The target is a thermonuclease family protein from Pseudomonadota.

Target sequence: MLSTTLICLVISITDGDTLKATCDNEQVVIRLAEIDAPEKKQEFYVESKKSLSDLCLDKKAKITTQTKDRYKRIIARINCDGVDASEEQVKRGMAWVYDRYATDHNLHMLQDHAHAKKIGLWQTQLPIEPWKWRKKINE

Starting binder: MSLEEARKLIVEAAEKSIKENPGEWAKKFYEFLLKNPESLEEVKEMVRLRIERIREQGGKDPYLEELLKKLEQ

Predicted structure:
Amino acid sequence: MLSTTLICLVISITDGDTLKATCDNEQVVIRLAEIDAPEKKQEFYVESKKSLSDLCLDKKAKITTQTKDRYKRIIARINCDGVDASEEQVKRGMAWVYDRYATDHNLHMLQDHAHAKKIGLWQTQLPIEPWKWRKKINE
Amino acid sequence: MSLEEARKLIVEAAEKSIKENPGEWAKKFYEFLLKNPESLEEVKEMVRLRIERIREQGGKDPYLEELLKKLEQ
Repeated sequence: MLSTTLICLVISITDGDTLKATCDNEQVVIRLAEIDAPEKKQEFYVESKKSLSDLCLDKKAKITTQTKDRYKRIIARINCDGVDASEEQVKRGMAWVYDRYATDHNLHMLQDHAHAKKIGLWQTQLPIEPWKWRKKINE
Repeated sequence: MSLEEARKLIVEAAEKSIKENPGEWAKKFYEFLLKNPESLEEVKEMVRLRIERIREQGGKDPYLEELLKKLEQ
């Protein structure tokens, strides 16, 4: 039940909260913990994906696993060359905090500051959370 | 009002809030608020957002609400 730390090479970026990495010659798909980035057809998808690419693509990453989701993706915090990717995506306004019961107040303070600065996602007057956007397109 | 004047009000609110309800996250919020925003408008918006989050969780910080009133004068 212990968290596992892996050192991996990031080889591709899927979107603003999902990437693929090679860990000891095995490829794994990793979902960034505690955040939710814009969906493919959602506004700011390209910008959020590019931000994660700038942070992590082709870099050595320290991956601290938390669990797997129902699609077998590893849910993890990822440190790319000294930068926590979840924190930086939120700090840049490139992802929403998605942690209903976790008490990582640092992420919320970073989100509130990005909102107050009106950067990234917060440039629009009515940004829609990706989990709400997913709900609308499935109705 | 100036950002320096706002910081004095923030310190006063922090002292009251933390004394009455000591908590790591309240202290971290006030410290962040003193160090990171670059304008009065950023300060006001961060205070509004925290008040909303506290209310959504069923709580209330009367010193933070009082602080917002003072900042909006």

All structures here are modelled, and every effect on binding is a prediction drawn from them, not a measurement.

## Trial 1: Position 49

Problem: In the binder's third helix, Leu49 rests against target Asp112 and His115. What does mutating leucine 49 to lysine do?

Solution: Computed binding drops sharply, and no reliable pose emerges. Despite the nearby aspartate, this spot probably prefers a nonpolar group to a charge. The starting design remains the reference, the best so far.

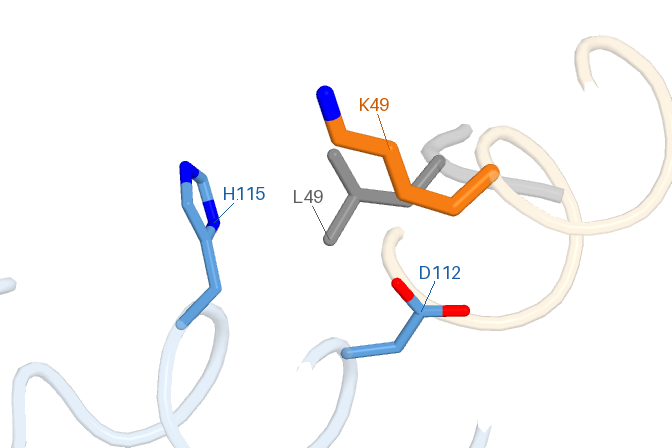
Leucine 49 to lysine beside Asp112 and His115, with the old side chain gray, the new one orange and target residues blue. Dashes in these pictures mark polar contacts in a single prediction; some don't hold up in repeat predictions, and the text doesn't count them.

## Trial 2: Position 53

Problem: One turn along, Arg53 touches target His108 and forms a salt bridge with Asp112. How does arginine 53 to serine fare?

Solution: It ranks far worse. Serine keeps no lasting contact, presumably lacking both the reach and the charge.

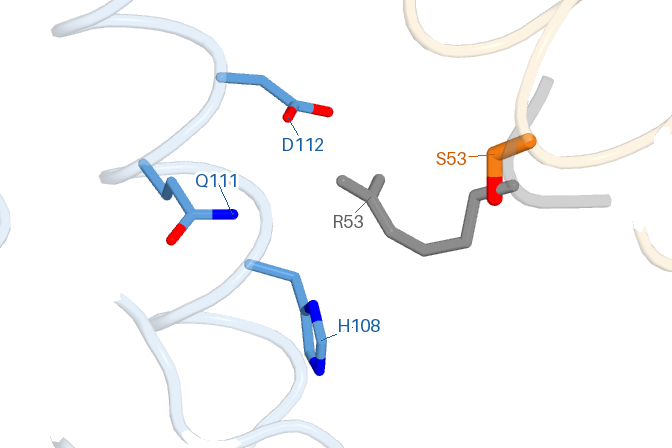
Arginine 53 to serine, with target His108, Gln111 and Asp112.

## Trial 3: Positions 29, 32 and 45

Problem: The binder's second helix lays Phe29 on target Met109, and Phe32 on Met109, Leu110 and His113; Glu45 meets target Ala116. What follows from phenylalanine 29 to methionine, phenylalanine 32 to isoleucine and glutamate 45 to leucine?

Solution: The set is predicted to be very harmful, leaving the pose uncertain. Losing two rings may loosen the packing, though no mutation can be singled out.

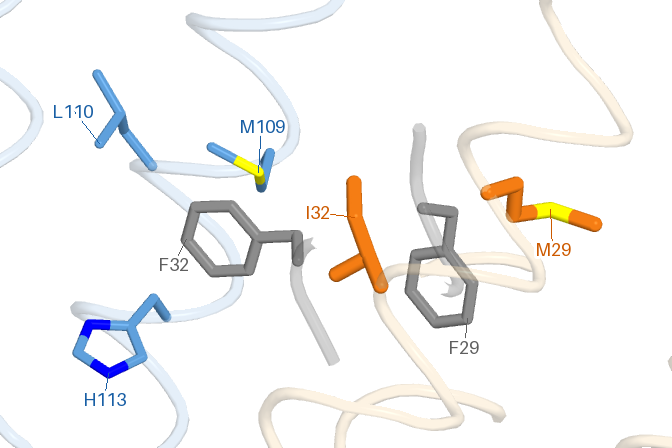
Phenylalanine 29 to methionine and phenylalanine 32 to isoleucine, with target Met109, Leu110 and His113.

## Trial 4: Position 49

Problem: Leu49 lies against target Asp112 and His115. What about leucine 49 to phenylalanine?

Solution: Computed binding rises greatly, and this becomes the reference. The ring also reaches target Gln111 and Trp122, probably filling space that leucine left open. Binder Arg53 leaves Asp112 for target Asp99 and Glu129, while binder Glu38 and Glu42 pair with target Lys117.

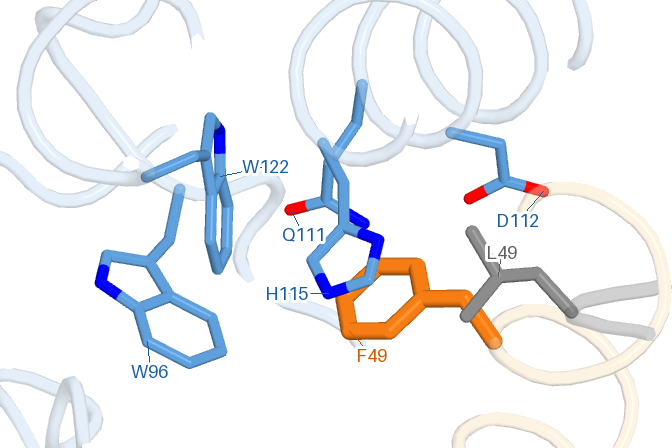
Leucine 49 to phenylalanine, with target Trp96, Gln111, Asp112, His115 and Trp122.

## Trial 5: Positions 32, 49 and 53

Problem: Phe32 touches target Met109 and His113, Phe49 sits by Trp122, and Arg53 pairs with Asp99 and Glu129. How do phenylalanine 32 to tyrosine, phenylalanine 49 to proline and arginine 53 to leucine fare together?

Solution: They rank far worse, with no dependable pose. Proline may disrupt the helix, but the lost ring and charge could matter too.

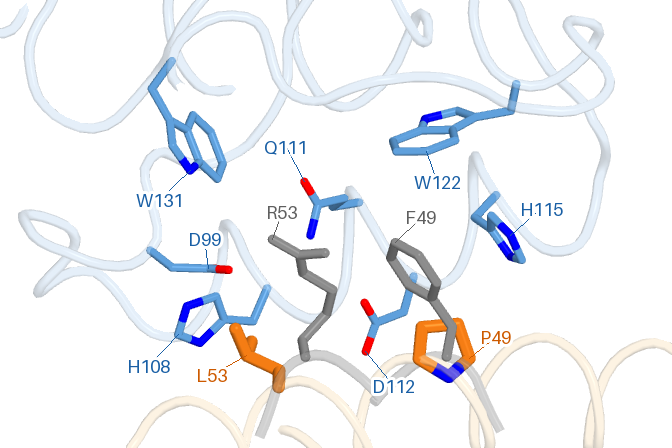
Phenylalanine 49 to proline and arginine 53 to leucine, overlaid on the earlier pose near target Asp99, Asp112, His115 and Trp122.

## Trial 6: Position 34

Problem: Leu34, in the second helix, has no regular contact with the target. Does leucine 34 to arginine matter?

Solution: It is predicted to impair binding. Arginine makes no lasting contact either, so the interface offers no explanation.

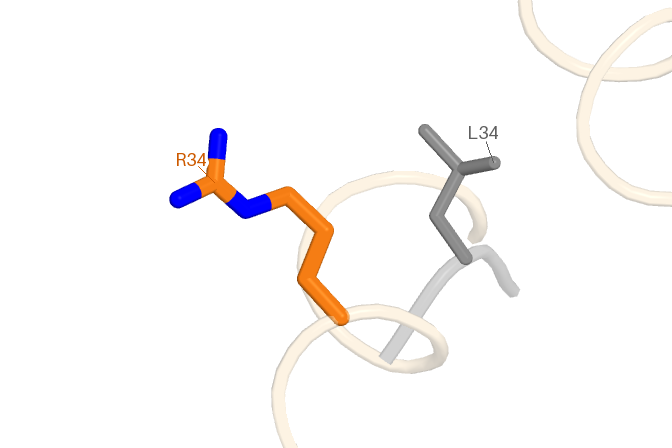
Leucine 34 to arginine, with the old binder overlaid on the new pose and no target residue nearby.

## Trial 7: Position 24

Problem: Glu24, in the same helix, only grazes target His105. What does glutamate 24 to tyrosine do?

Solution: The variant is expected to be a much weaker binder. Tyrosine finds no partner, and binder Arg50 loses target His108 and Asp112 while Arg53 loses its bridge to Asp99. Why the effect travels so far is unclear.

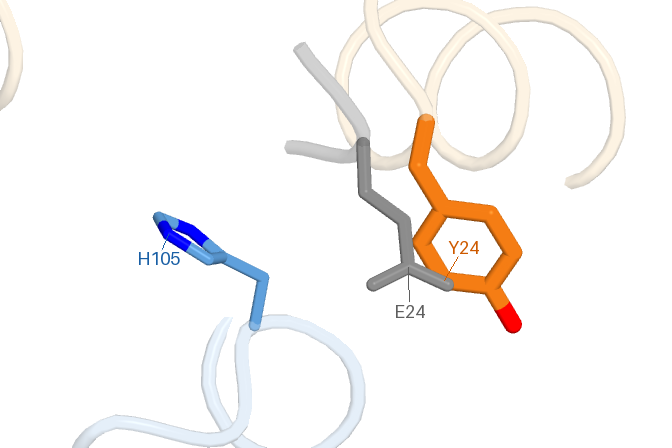
Glutamate 24 to tyrosine, with target His105.

## Trial 8: Position 53

Problem: Arg53 rests on target Trp96 and pairs with Asp99 and Glu129. What happens with arginine 53 to leucine alone?

Solution: Computed binding falls steeply. Leucine merely brushes target Gln111 and Asp112. As with serine, a neutral side chain seems a poor match for these acidic surroundings.

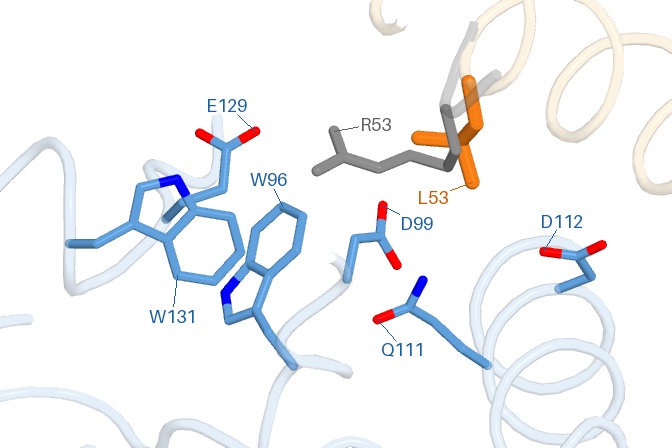
Arginine 53 to leucine, with target Trp96, Asp99, Gln111, Asp112, Glu129 and Trp131.

## Trial 9: Position 38

Problem: Glu38, in a binder loop, forms a salt bridge with target Lys117. How does glutamate 38 to lysine rank?

Solution: Far worse. The new lysine holds no contact, and binder Glu42 also loses Lys117, suggesting repulsion between the positive charges.

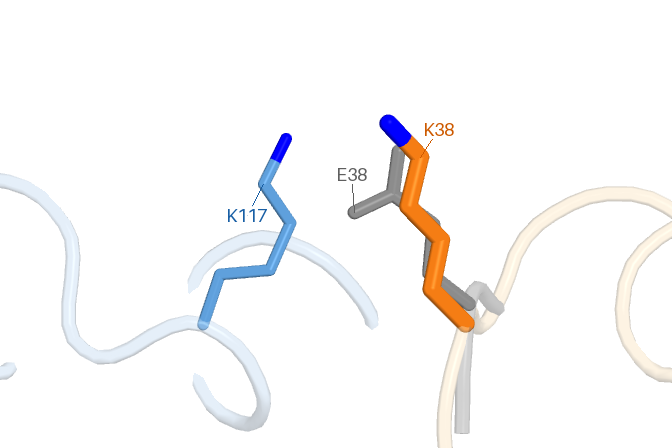
Glutamate 38 to lysine, with target Lys117.

## Trial 10: Positions 24, 32 and 49

Problem: Glu24 grazes target His105, Phe32 touches Met109 and His113, and Phe49 spans Gln111, Asp112, His115 and Trp122. What comes of glutamate 24 to alanine, phenylalanine 32 to tyrosine and phenylalanine 49 to arginine?

Solution: The combination is predicted to be very harmful. Tyr32 hydrogen-bonds to His113 and Arg49 pairs with Asp112, but position 49 loses Gln111 and Trp122, and the bridges to target Lys117 vanish. The new polar contacts apparently cannot compensate.

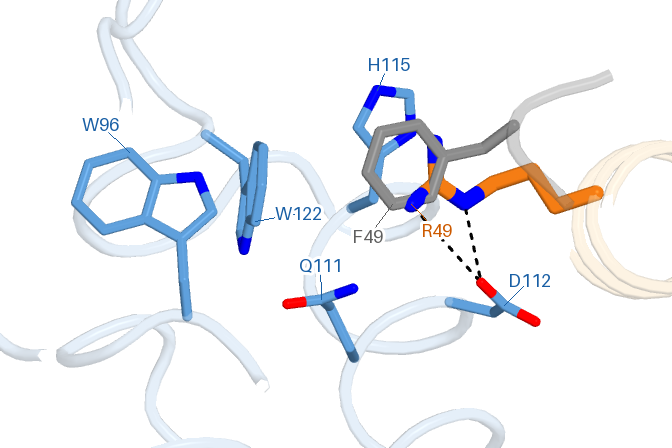
Phenylalanine 49 to arginine, with target Trp96, Gln111, Asp112, His115 and Trp122.

## Trial 11: Positions 28, 42 and 53

Problem: Lys28 touches target Met109, Glu42 pairs with Lys117, and Arg53 with Asp99 and Glu129. What about lysine 28 to aspartate, glutamate 42 to serine and arginine 53 to lysine?

Solution: Computed binding goes far down. The binder shifts: Asp28 hydrogen-bonds to target His105, Lys53 pairs with Asp112, Ser42 hardly reaches Lys117, and Phe49 leaves Gln111 and Trp122. Any of these mutations could be responsible.

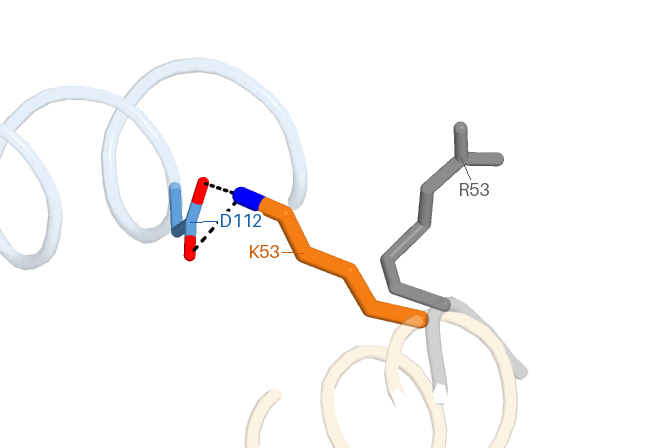
Arginine 53 to lysine near target Asp112, with the old binder overlaid on the new pose.

## Trial 12: Positions 28, 32 and 38

Problem: Lys28 and Phe32 both touch target Met109, and Glu38 pairs with Lys117. How do lysine 28 to arginine, phenylalanine 32 to methionine and glutamate 38 to tyrosine fare?

Solution: Together they are predicted to be harmless, ranking about level, and the reference stays. Arg28 and Met32 still cover Met109. Tyr38 lies against Lys117 and hydrogen-bonds to target His113, perhaps offsetting the lost salt bridge.

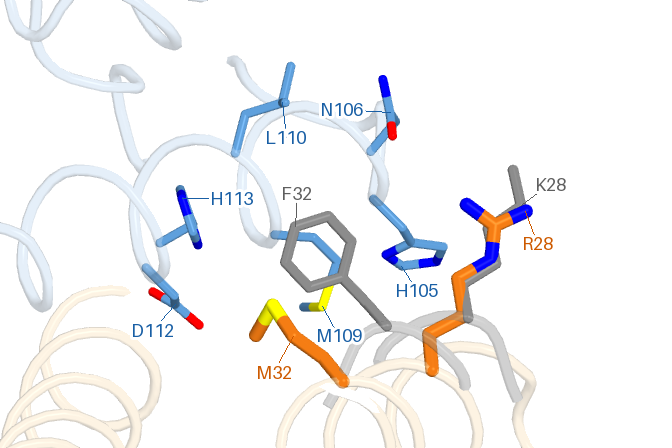
Lysine 28 to arginine and phenylalanine 32 to methionine, with target residues including Met109, Asp112 and His113.

## Trial 13: Position 42

Problem: Glu42, in the third helix, touches target Ala116 and pairs with Lys117. What does glutamate 42 to glycine do?

Solution: It is predicted to impair binding severely. Glycine makes no lasting contact, and binder Met46 loses target Asp112 and His113. The missing side chain and a floppier helix may both contribute.

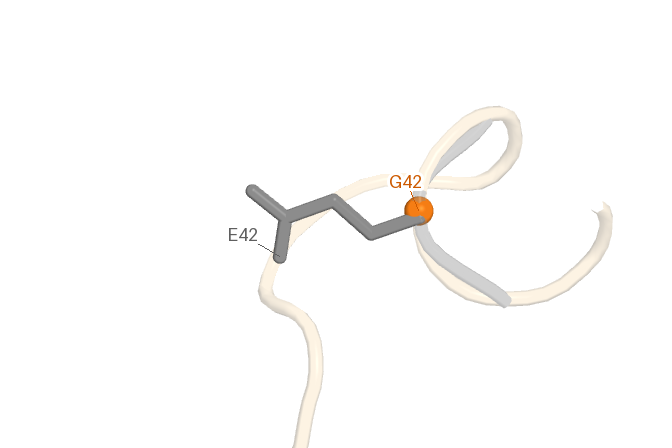
Glutamate 42 to glycine, with the old binder overlaid on the new pose and no target residue nearby.

## Trial 14: Positions 6, 10 and 37

Problem: Ala6 and Ile10, in the first helix, have no regular target contact, and loop residue Pro37 skims target His113. What follows from alanine 6 to glycine, isoleucine 10 to phenylalanine and proline 37 to valine?

Solution: The set is predicted to be helpful and joins Phe49 in the new reference. Phe10 reaches target Met109, Gly6 makes no contact, and Val37 still skims His113. Binder Ile18 gains target His105, and Asn36 forms a backbone hydrogen bond with His113. Broader packing may explain the gain, but no mutation is isolated.

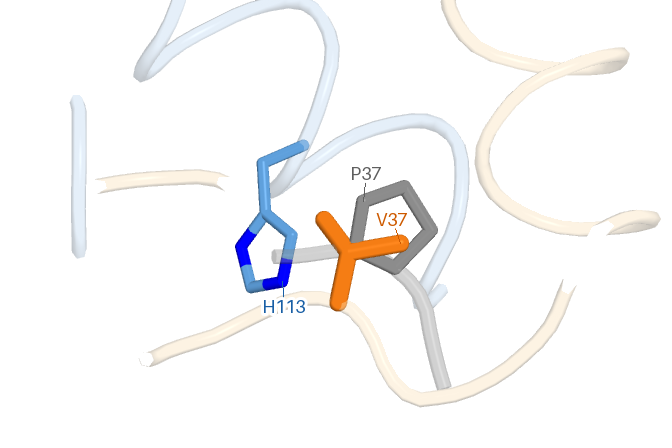
Proline 37 to valine, with target His113.

## Trial 15: Positions 32, 42 and 45

Problem: Phe32 covers target Met109, Leu110 and His113, Glu42 pairs with Lys117, and Glu45 touches Ala116. What about phenylalanine 32 to tyrosine, glutamate 42 to aspartate and glutamate 45 to asparagine?

Solution: The result ranks far worse. All three keep their partners, and Tyr32 adds a hydrogen bond to His113, but binder Glu38 loses Lys117 and Phe49 loses Gln111. These changes only partly account for so large a drop.

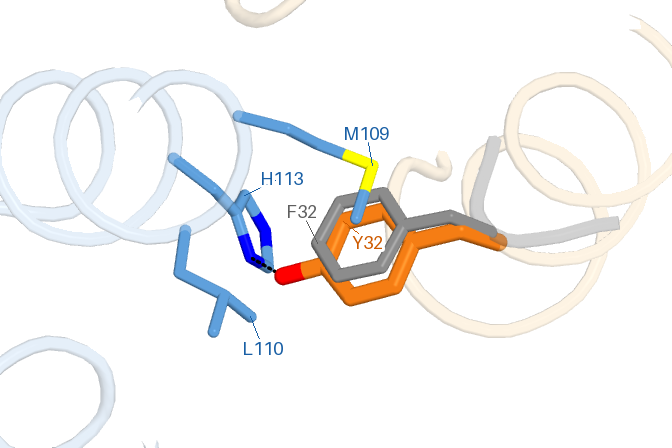
Phenylalanine 32 to tyrosine, with target Met109, Leu110 and His113.

## Trial 16: Positions 38, 45 and 53

Problem: Glu38 pairs with target Lys117, Glu45 touches Ala116, and Arg53 bridges Asp99 and Glu129. How do glutamate 38 to leucine, glutamate 45 to tyrosine and arginine 53 to lysine fare?

Solution: A much weaker binder is expected, with no trustworthy pose. Lysine may not replace arginine's broad charged tip, though the other mutations confound that reading.

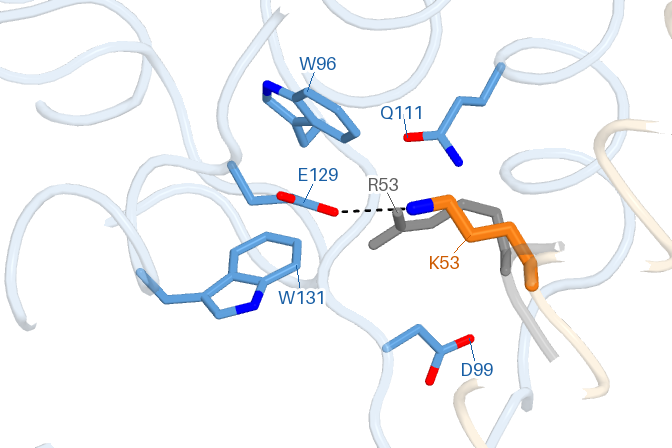
Arginine 53 to lysine, with target Trp96, Asp99, Gln111, Glu129 and Trp131.

## Trial 17: Positions 45, 49 and 50

Problem: Glu45 touches target Ala116, Phe49 reaches Trp122, and Arg50 rests on His108 and pairs with Asp112. What comes of glutamate 45 to valine, phenylalanine 49 to histidine and arginine 50 to isoleucine?

Solution: Computed binding plunges, and the pose is unresolved. A more polar ring, a lost charge and two beta-branched residues in a helix are all plausible causes.

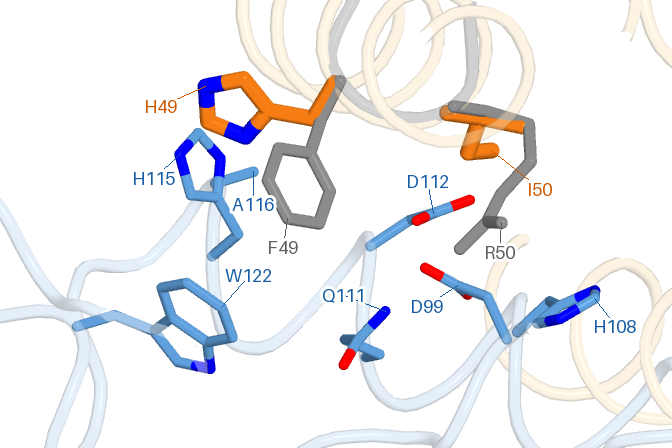
Phenylalanine 49 to histidine and arginine 50 to isoleucine, overlaid on the earlier pose near target His108, Asp112, His115 and Trp122.

## Trial 18: Position 46

Problem: Met46, in the third helix, lies against target Asp112 and His113. What does methionine 46 to leucine do?

Solution: It is predicted to be very harmful, and no convincing pose is found. Branched leucine may not fit where slender, flexible methionine does.

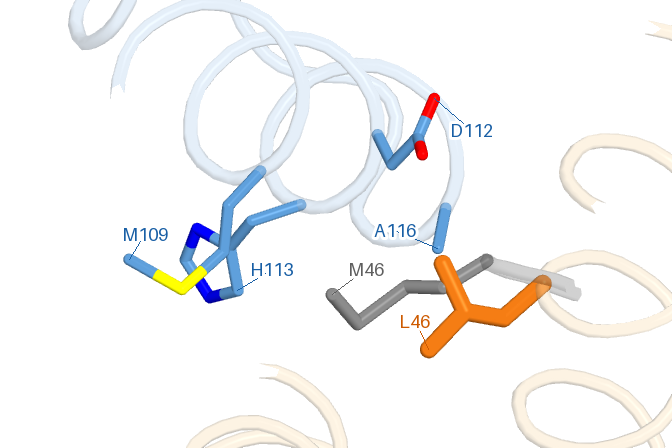
Methionine 46 to leucine, with target Met109, Asp112, His113 and Ala116.

## What the target asks of a binder

The best design comes from trial 14, carrying Gly6, Phe10, Val37 and Phe49. It ranks far better than the start, with a confidently modelled interface.

Final binder: MSLEEGRKLFVEAAEKSIKENPGEWAKKFYEFLLKNVESLEEVKEMVRFRIERIREQGGKDPYLEELLKKLEQ

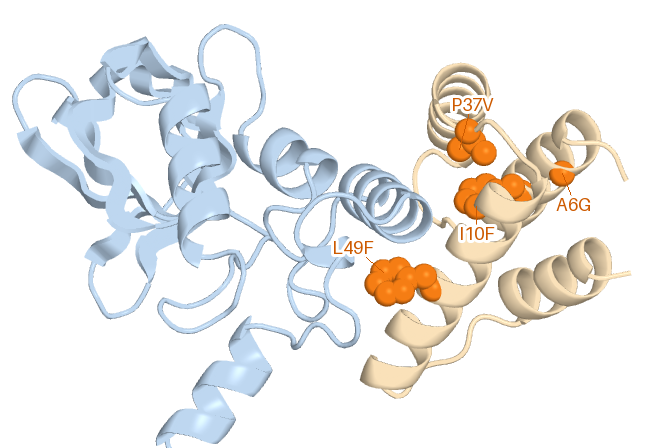
The final complex, with the target pale blue, the binder pale orange and the mutated side chains as orange spheres.

The predictions favor nonpolar packing along the target helix running from His105 to Lys117. The clearest preference is for phenylalanine at binder position 49, reaching target Trp122, with methionine at 46 against Asp112 and His113. Binder Phe10, Phe29 and Phe32 cover target Met109, although methionine at 32 is tolerated in one combination.

Around this packing, they favor matched charges: binder Arg53 for target Asp99 and Glu129, Arg50 for Asp112, and Glu38 and Glu42 for Lys117. Tyrosine at 38 is also tolerated in that same combination.

They disfavor positive charge at binder positions 38 and 49, serine or leucine at 53, glycine at 42 and leucine at 46. Tyrosine at 32 appears only in poorly ranked combinations, and even positions with little target contact, such as 24 and 34, cannot be assumed free to change.